Biochemist: How does a nanobody grip a site built largely from β-strands, where greasy and aromatic side chains lie among charges that are costly to bury? The target is an Anaphase-promoting complex subunit 4 WD40 domain-containing protein from Eutrema salsugineum.

Target: MATLDSGTTCSSWNHSGHRLATGSLDGILSVYDSPVPSSSSSSSFTCTSKVRVSESSVAKIVWLPSEYGDAVACICEDGSLSIWEEVSEDTHALEWKSCKSIKNQSSQVLDVQFGVSRKSLKMVAAYSDGYLRVFELLNPLELKNWQLQVAYSYTTSLTSRL

Starting nanobody: DVQLVESGGGLVQPGGSLRLSCAASGDISSINLMGWYRQAPGKQRELVATISSRGIINYADSVKGRFTISRDNAKNTVYLQMNSLRPEDTAVYYCNAVKQKEDFTLKDYWGQGTLVTVSS

Predicted starting complex, target first:
Amino acid sequence: MATLDSGTTCSSWNHSGHRLATGSLDGILSVYDSPVPSSSSSSSFTCTSKVRVSESSVAKIVWLPSEYGDAVACICEDGSLSIWEEVSEDTHALEWKSCKSIKNQSSQVLDVQFGVSRKSLKMVAAYSDGYLRVFELLNPLELKNWQLQVAYSYTTSLTSRL
Amino acid sequence: DVQLVESGGGLVQPGGSLRLSCAASGDISSINLMGWYRQAPGKQRELVATISSRGIINYADSVKGRFTISRDNAKNTVYLQMNSLRPEDTAVYYCNAVKQKEDFTLKDYWGQGTLVTVSS
Repeated sequence: MATLDSGTTCSSWNHSGHRLATGSLDGILSVYDSPVPSSSSSSSFTCTSKVRVSESSVAKIVWLPSEYGDAVACICEDGSLSIWEEVSEDTHALEWKSCKSIKNQSSQVLDVQFGVSRKSLKMVAAYSDGYLRVFELLNPLELKNWQLQVAYSYTTSLTSRL
Repeated sequence: DVQLVESGGGLVQPGGSLRLSCAASGDISSINLMGWYRQAPGKQRELVATISSRGIINYADSVKGRFTISRDNAKNTVYLQMNSLRPEDTAVYYCNAVKQKEDFTLKDYWGQGTLVTVSS
């Protein structure tokens, strides 16, 4: 099994279990691939990519559904959220590119989950202000344009304990 | 800046109806979601209904089938038609508008609220 960097703060396996994404204290996303041939468990995967996604620590990484390629959402300690995907432009080189990236505002993103509903990709984001917000990907071929559709309260209230 | 002004609140008997209006003004070009929230005395504010700029609607379970949210884009106005009102619908109703800035950064705007009292 390969050794992870000492600054690693979070990790997430993709759906197939062949790729591991890690985040670091200094805002680096690292991706490791598991080779197909049997090898010792200490050498079962190799770091194939590193990219800076933030100036702040990466708090959480969530893979998008595999139908949408190899892509992750990164949540950082500054409360920001960004979407990154592995692309192969008109070369053989693979790289991770930001589809969107912004600094935190007054309300921070704490967690995300993805789901497919009625053939569209949805992202549910939990915000520090006590609401879940659902975004829909407008173009399934590009991970760039997400539209806020609905909000739900997740803050504890008198009606929530039945 | 966005300004929201609610109207249409009042006193009504159980089973009655009211229609709330929320007029938006100011810098309204990038508002993606509007909605209604309510706060009963001693309780936390709760979501009632939302409507997106594309017309996607969501209702709280407690009001589904009784309340209808709609949007008049020409007047920049959102309405809440409240039918079959119950005493538990008594609350101050607040209009909300959400600008979606680039990516997932949001800015919320709130009205001053309009009181709805359902009492026999």

Structural biologist: Both chains are numbered sequentially, without an antibody scheme. Every structure and outcome here is computed, so whether any design really binds is unknown.

Biochemist: What happens with the nanobody mutations S52D and F104H together?

Structural biologist: Predicted affinity decreases, and no reliable pose emerges. Originally, Ser52 in CDR2 grazes the target's Leu148 and Gln149, while Phe104 in CDR3 nestles among its Leu81, Ile83, Met123, Phe135 and Trp146. Polar histidine probably suits that pocket poorly, but either mutation could be responsible.

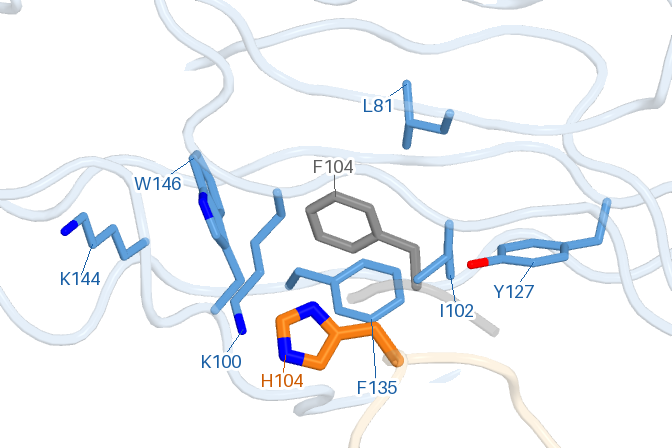
F104H laid onto the earlier pose near target Leu81, Phe135 and Trp146, with the old side chain gray, the new one orange and target residues blue. Only one of the repeated predictions is pictured each time, with dashes for its possible hydrogen bonds; the discussion ignores those that don't recur across predictions.

Biochemist: And S52L alone?

Structural biologist: Computed binding goes down sharply, without a dependable pose. Serine's light touch on the target may reflect a narrow space that cannot take leucine.

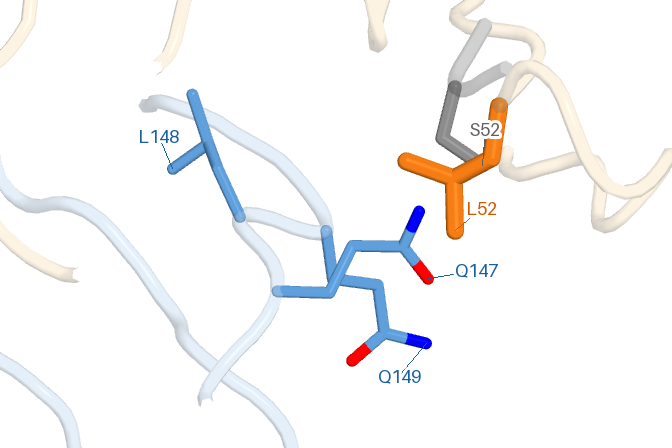
S52L beside target Gln147, Leu148 and Gln149.

Biochemist: What about L33R in CDR1?

Structural biologist: The predicted effect is negative. Leu33 rests against the target's Leu148 and Val150. The mutant's placement is uncertain, but arginine would bring a charge onto that nonpolar patch.

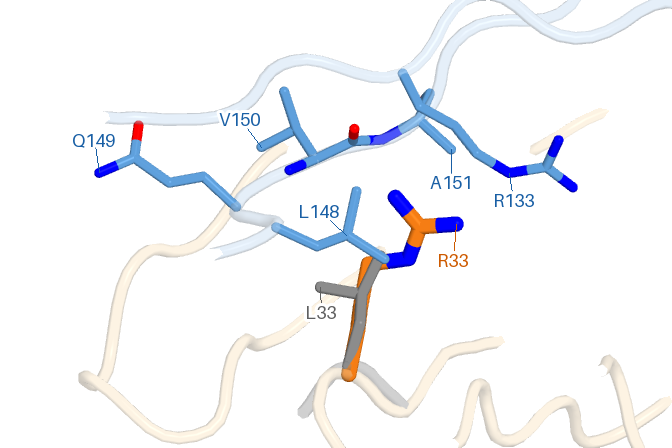
L33R laid onto the earlier pose near target Leu148 and Val150.

Biochemist: What does E102D do in CDR3?

Structural biologist: Predicted affinity increases, making this the working design. Glu102 forms a salt bridge with the target's Lys100, which the shorter aspartate only brushes. Meanwhile, the nanobody's Asn32 gains packing and a hydrogen bond with target Gln147. Perhaps a better overall seating outweighs the lost bridge.

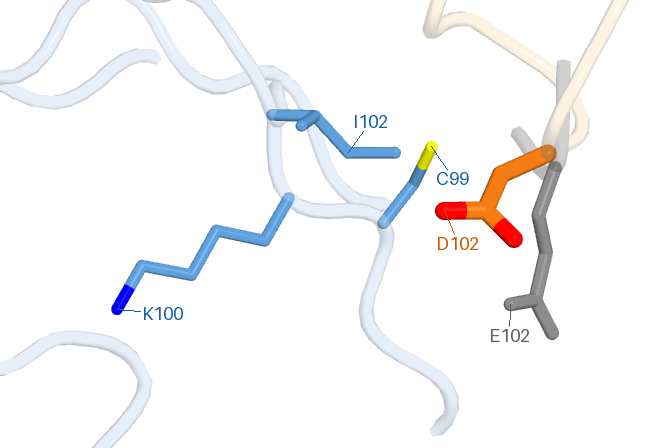
E102D near target Cys99, Lys100 and Ile102.

Biochemist: Then N32S, in CDR1?

Structural biologist: Computed binding is essentially unchanged, so Asn32 stays. Serine gives up target Gln147 and just skims Leu148. Possibly compensating, the nanobody's Ser53 hydrogen-bonds to Gln147 and its Asp103 pairs with target Lys100.

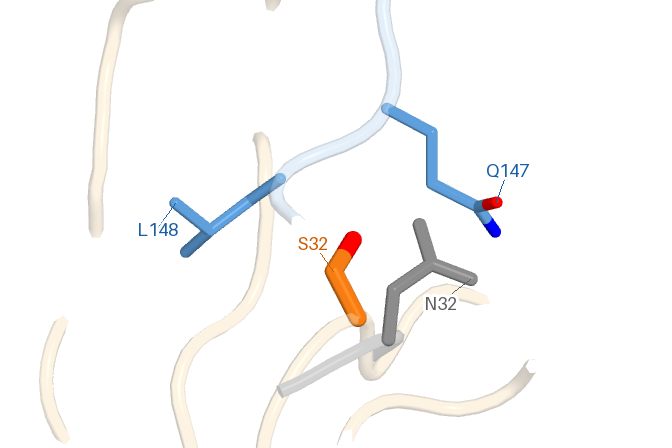
N32S beside target Gln147 and Leu148.

Biochemist: How do T50Y and T105W fare together?

Structural biologist: The predicted effect is strongly negative, with no trustworthy pose. Thr50 in CDR2 lightly touches the target's Val150 and Ala151, and Thr105 in CDR3 its Ile102. Either large ring might crowd the interface, and the pairing cannot say which.

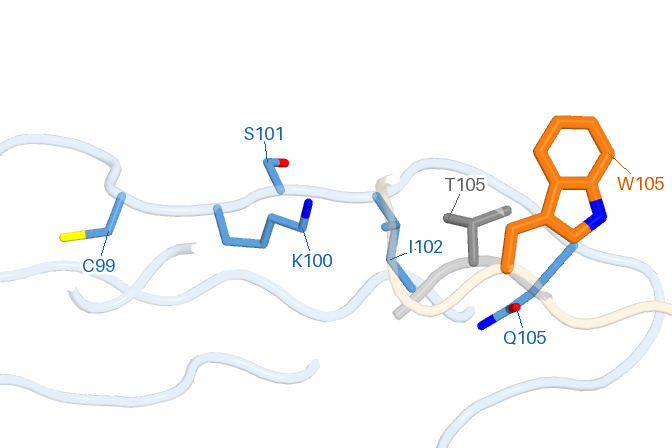
T105W near target Lys100, Ser101 and Ile102.

Biochemist: What about V98I in CDR3?

Structural biologist: Predicted affinity decreases. Both side chains lean on the target's Leu148, but the mutant loses contact between nanobody Leu106 and that leucine, and between nanobody Asn32 and target Gln147. The extra carbon may nudge neighbours away, despite gains elsewhere in CDR3.

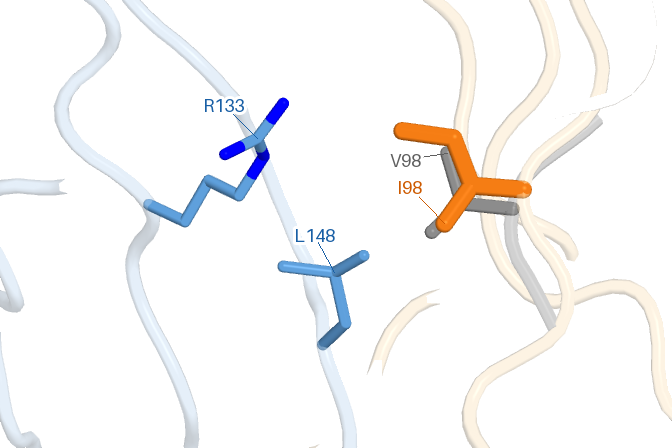
V98I near target Arg133 and Leu148.

Biochemist: And I56A in CDR2?

Structural biologist: The predicted effect is neutral, and Ile56 is kept. Alanine still meets the target's Gln149, suggesting that isoleucine's extra bulk contributes little.

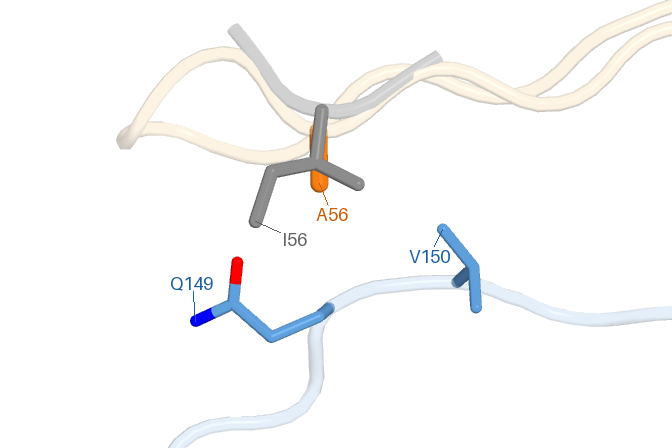
I56A beside target Gln149 and Val150.

Biochemist: What comes of Y59R with F104N?

Structural biologist: Computed binding goes down steeply, and the pose becomes uncertain. Tyr59 in CDR2 has no consistent target contact, whereas Phe104 fills the hydrophobic pocket. Small, polar asparagine is the likelier culprit, though neither mutation is isolated.

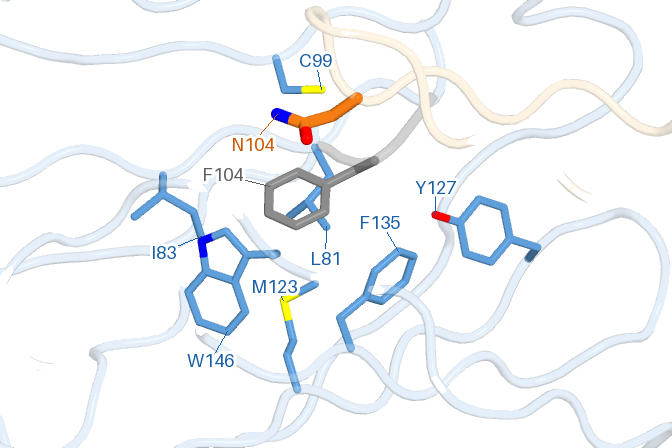
F104N laid onto the earlier pose near target Leu81, Ile83, Met123, Phe135 and Trp146.

Biochemist: How about R54G in CDR2?

Structural biologist: Predicted affinity decreases. Arg54 makes a salt bridge with the target's Glu136, while glycine makes no lasting contact. Nanobody Asn32 also lets go of target Gln147. The charge pair probably helps anchor this edge.

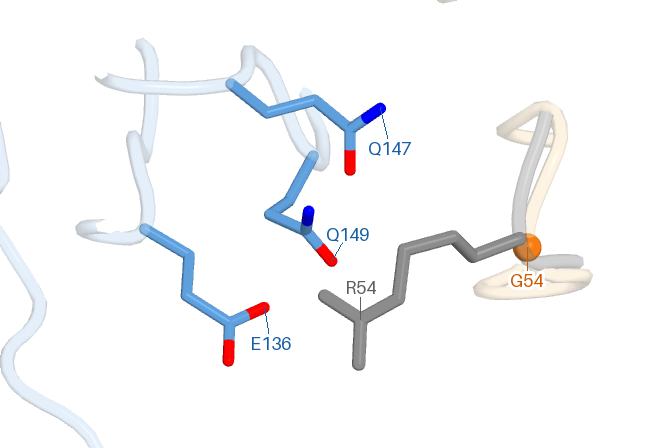
R54G near target Glu136, Gln147 and Gln149.

Biochemist: And L106V in CDR3?

Structural biologist: The predicted effect is negative. Leu106 spans the target's Tyr127, Arg133, Phe135 and Leu148. Valine keeps the others but falls short of Leu148, and contacts shift in CDR1 and the framework. Leucine's reach seems useful.

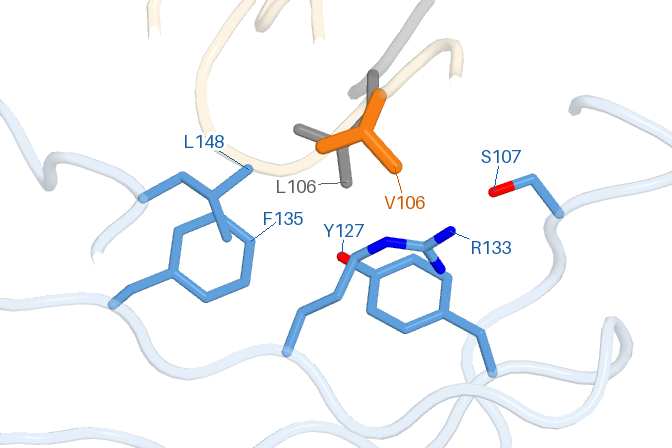
L106V among target Tyr127, Arg133, Phe135 and Leu148.

Biochemist: What do V98E and K101L do together in CDR3?

Structural biologist: Computed binding goes up, and both join E102D in the working design. Like valine, Glu98 lies against the target's Leu148, but it adds a salt bridge to Arg133. Nanobody Asp103 also gains hydrogen bonds to the backbone of target Asn145 and Trp146. Neither Lys101 nor Leu101 holds a steady contact. The new bridge is a plausible explanation, but the credit belongs to the pair.

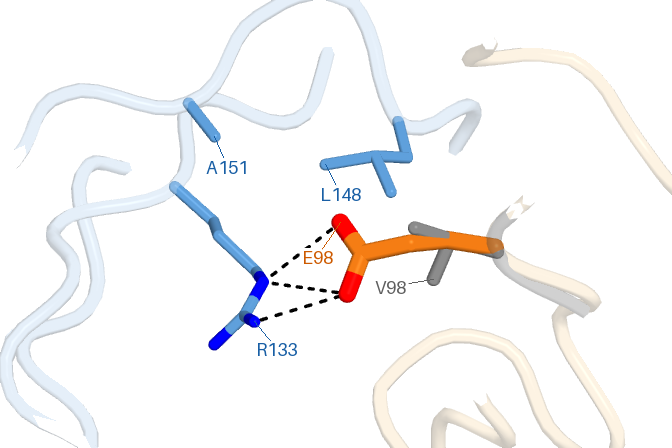
V98E near target Arg133, Leu148 and Ala151.

Biochemist: What about D108L, also in CDR3?

Structural biologist: Predicted affinity increases, so the working design takes it too. Asp108 pairs with the target's Arg133 in the starting complex, but by now it only sits near the like-charged Asp129. Leucine lightly touches both. Relief of repulsion probably contributes, even though some CDR3 packing is lost.

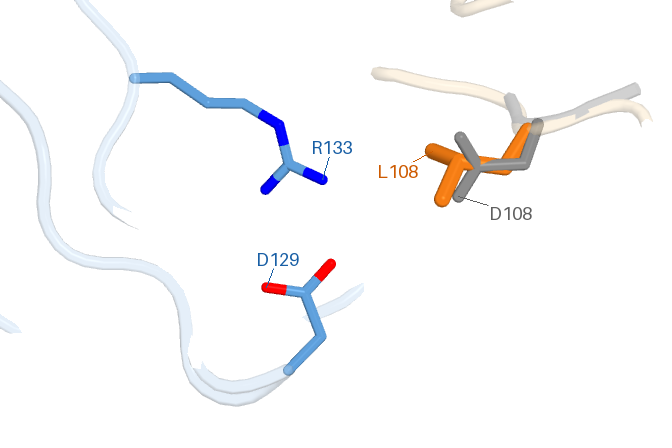
D108L beside target Asp129 and Arg133.

Biochemist: And D102V?

Structural biologist: Computed binding goes down markedly. In the current working design, Asp102 contacts the target's Cys99 and hydrogen-bonds to the backbone of Ser101. Valine instead leans on target Lys100 and Ile102, and nanobody Asp103 loses its bond to the Asn145 backbone. A short polar side chain apparently holds this loop in a way that nonpolar packing cannot.

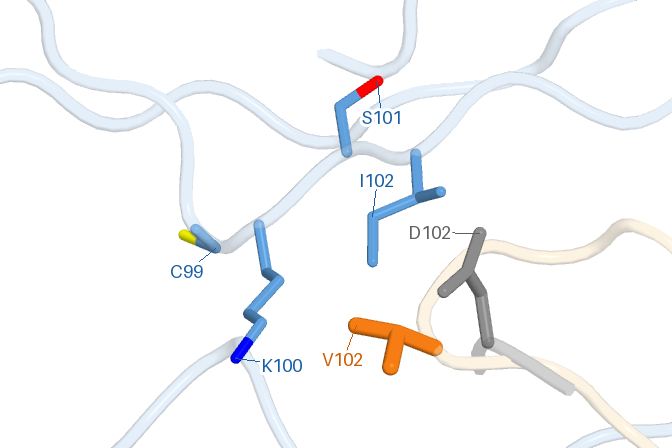
D102V near target Cys99, Lys100, Ser101 and Ile102.

Biochemist: What does L108V do?

Structural biologist: The predicted effect is negative. Valine still grazes the target's Arg133 but no longer Asp129. Farther off, hydrogen bonds from nanobody Asn32 and Ser52 to target Gln147 and Gln149 disappear. Both side chains are uncharged, so shape presumably matters too, though these faint local contacts don't explain how.

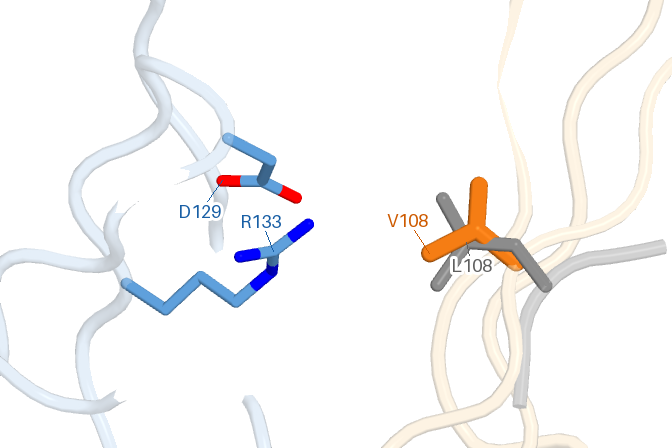
L108V beside target Asp129 and Arg133.

Biochemist: And N32T?

Structural biologist: Predicted affinity decreases. Asn32 now hydrogen-bonds to both the target's Gln147 and its Leu148 backbone. Threonine only packs against Gln147, and nanobody Ser52 loses its bond to target Gln149. Serine is tolerated in the earlier design, so the cost may reflect threonine's branching or the richer network now present.

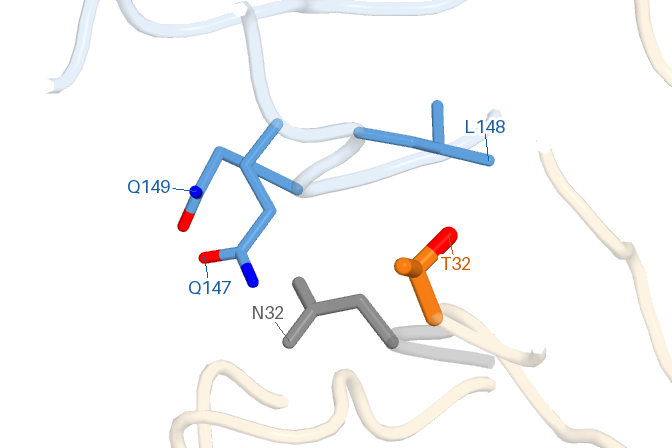
N32T near target Gln147, Leu148 and Gln149.

Biochemist: Which design comes out best overall?

Structural biologist: The one carrying V98E, K101L, E102D and D108L. Its predicted affinity is far above the starting nanobody's, and its interface is modelled with confidence.

Final nanobody: DVQLVESGGGLVQPGGSLRLSCAASGDISSINLMGWYRQAPGKQRELVATISSRGIINYADSVKGRFTISRDNAKNTVYLQMNSLRPEDTAVYYCNAEKQLDDFTLKLYWGQGTLVTVSS

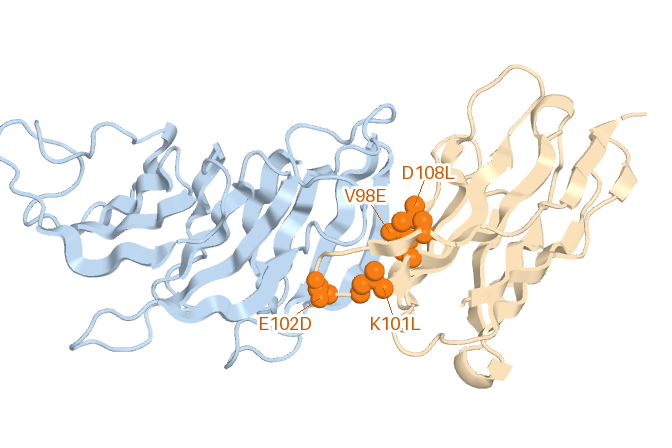
The whole final complex, with the target pale blue, the nanobody pale orange and side chains that differ from the start as orange spheres.

Biochemist: So what does this target want from a binder?

Structural biologist: The predictions favor a hydrophobic core: binder Phe104 in the pocket lined by target Leu81, Ile83, Met123, Phe135 and Trp146, with binder Leu33 and Leu106 covering target Leu148. Around it, they favor complementary charges, with binder Arg54 facing target Glu136 and binder Glu98, which arrives alongside Leu101, facing target Arg133. Binder Asp102 and Asn32 supply hydrogen bonds, including to the target backbone, and leucine at binder position 108 is preferred to aspartate or valine.

Binder position 56 tolerates trimming. The predictions disfavor bulk at 52, arginine at 33, glycine at 54, isoleucine at 98, threonine at 32 and valine at 102 or 106. Polar replacements at 104 and large rings at 50 and 105 also look risky, although that evidence comes only from double mutants.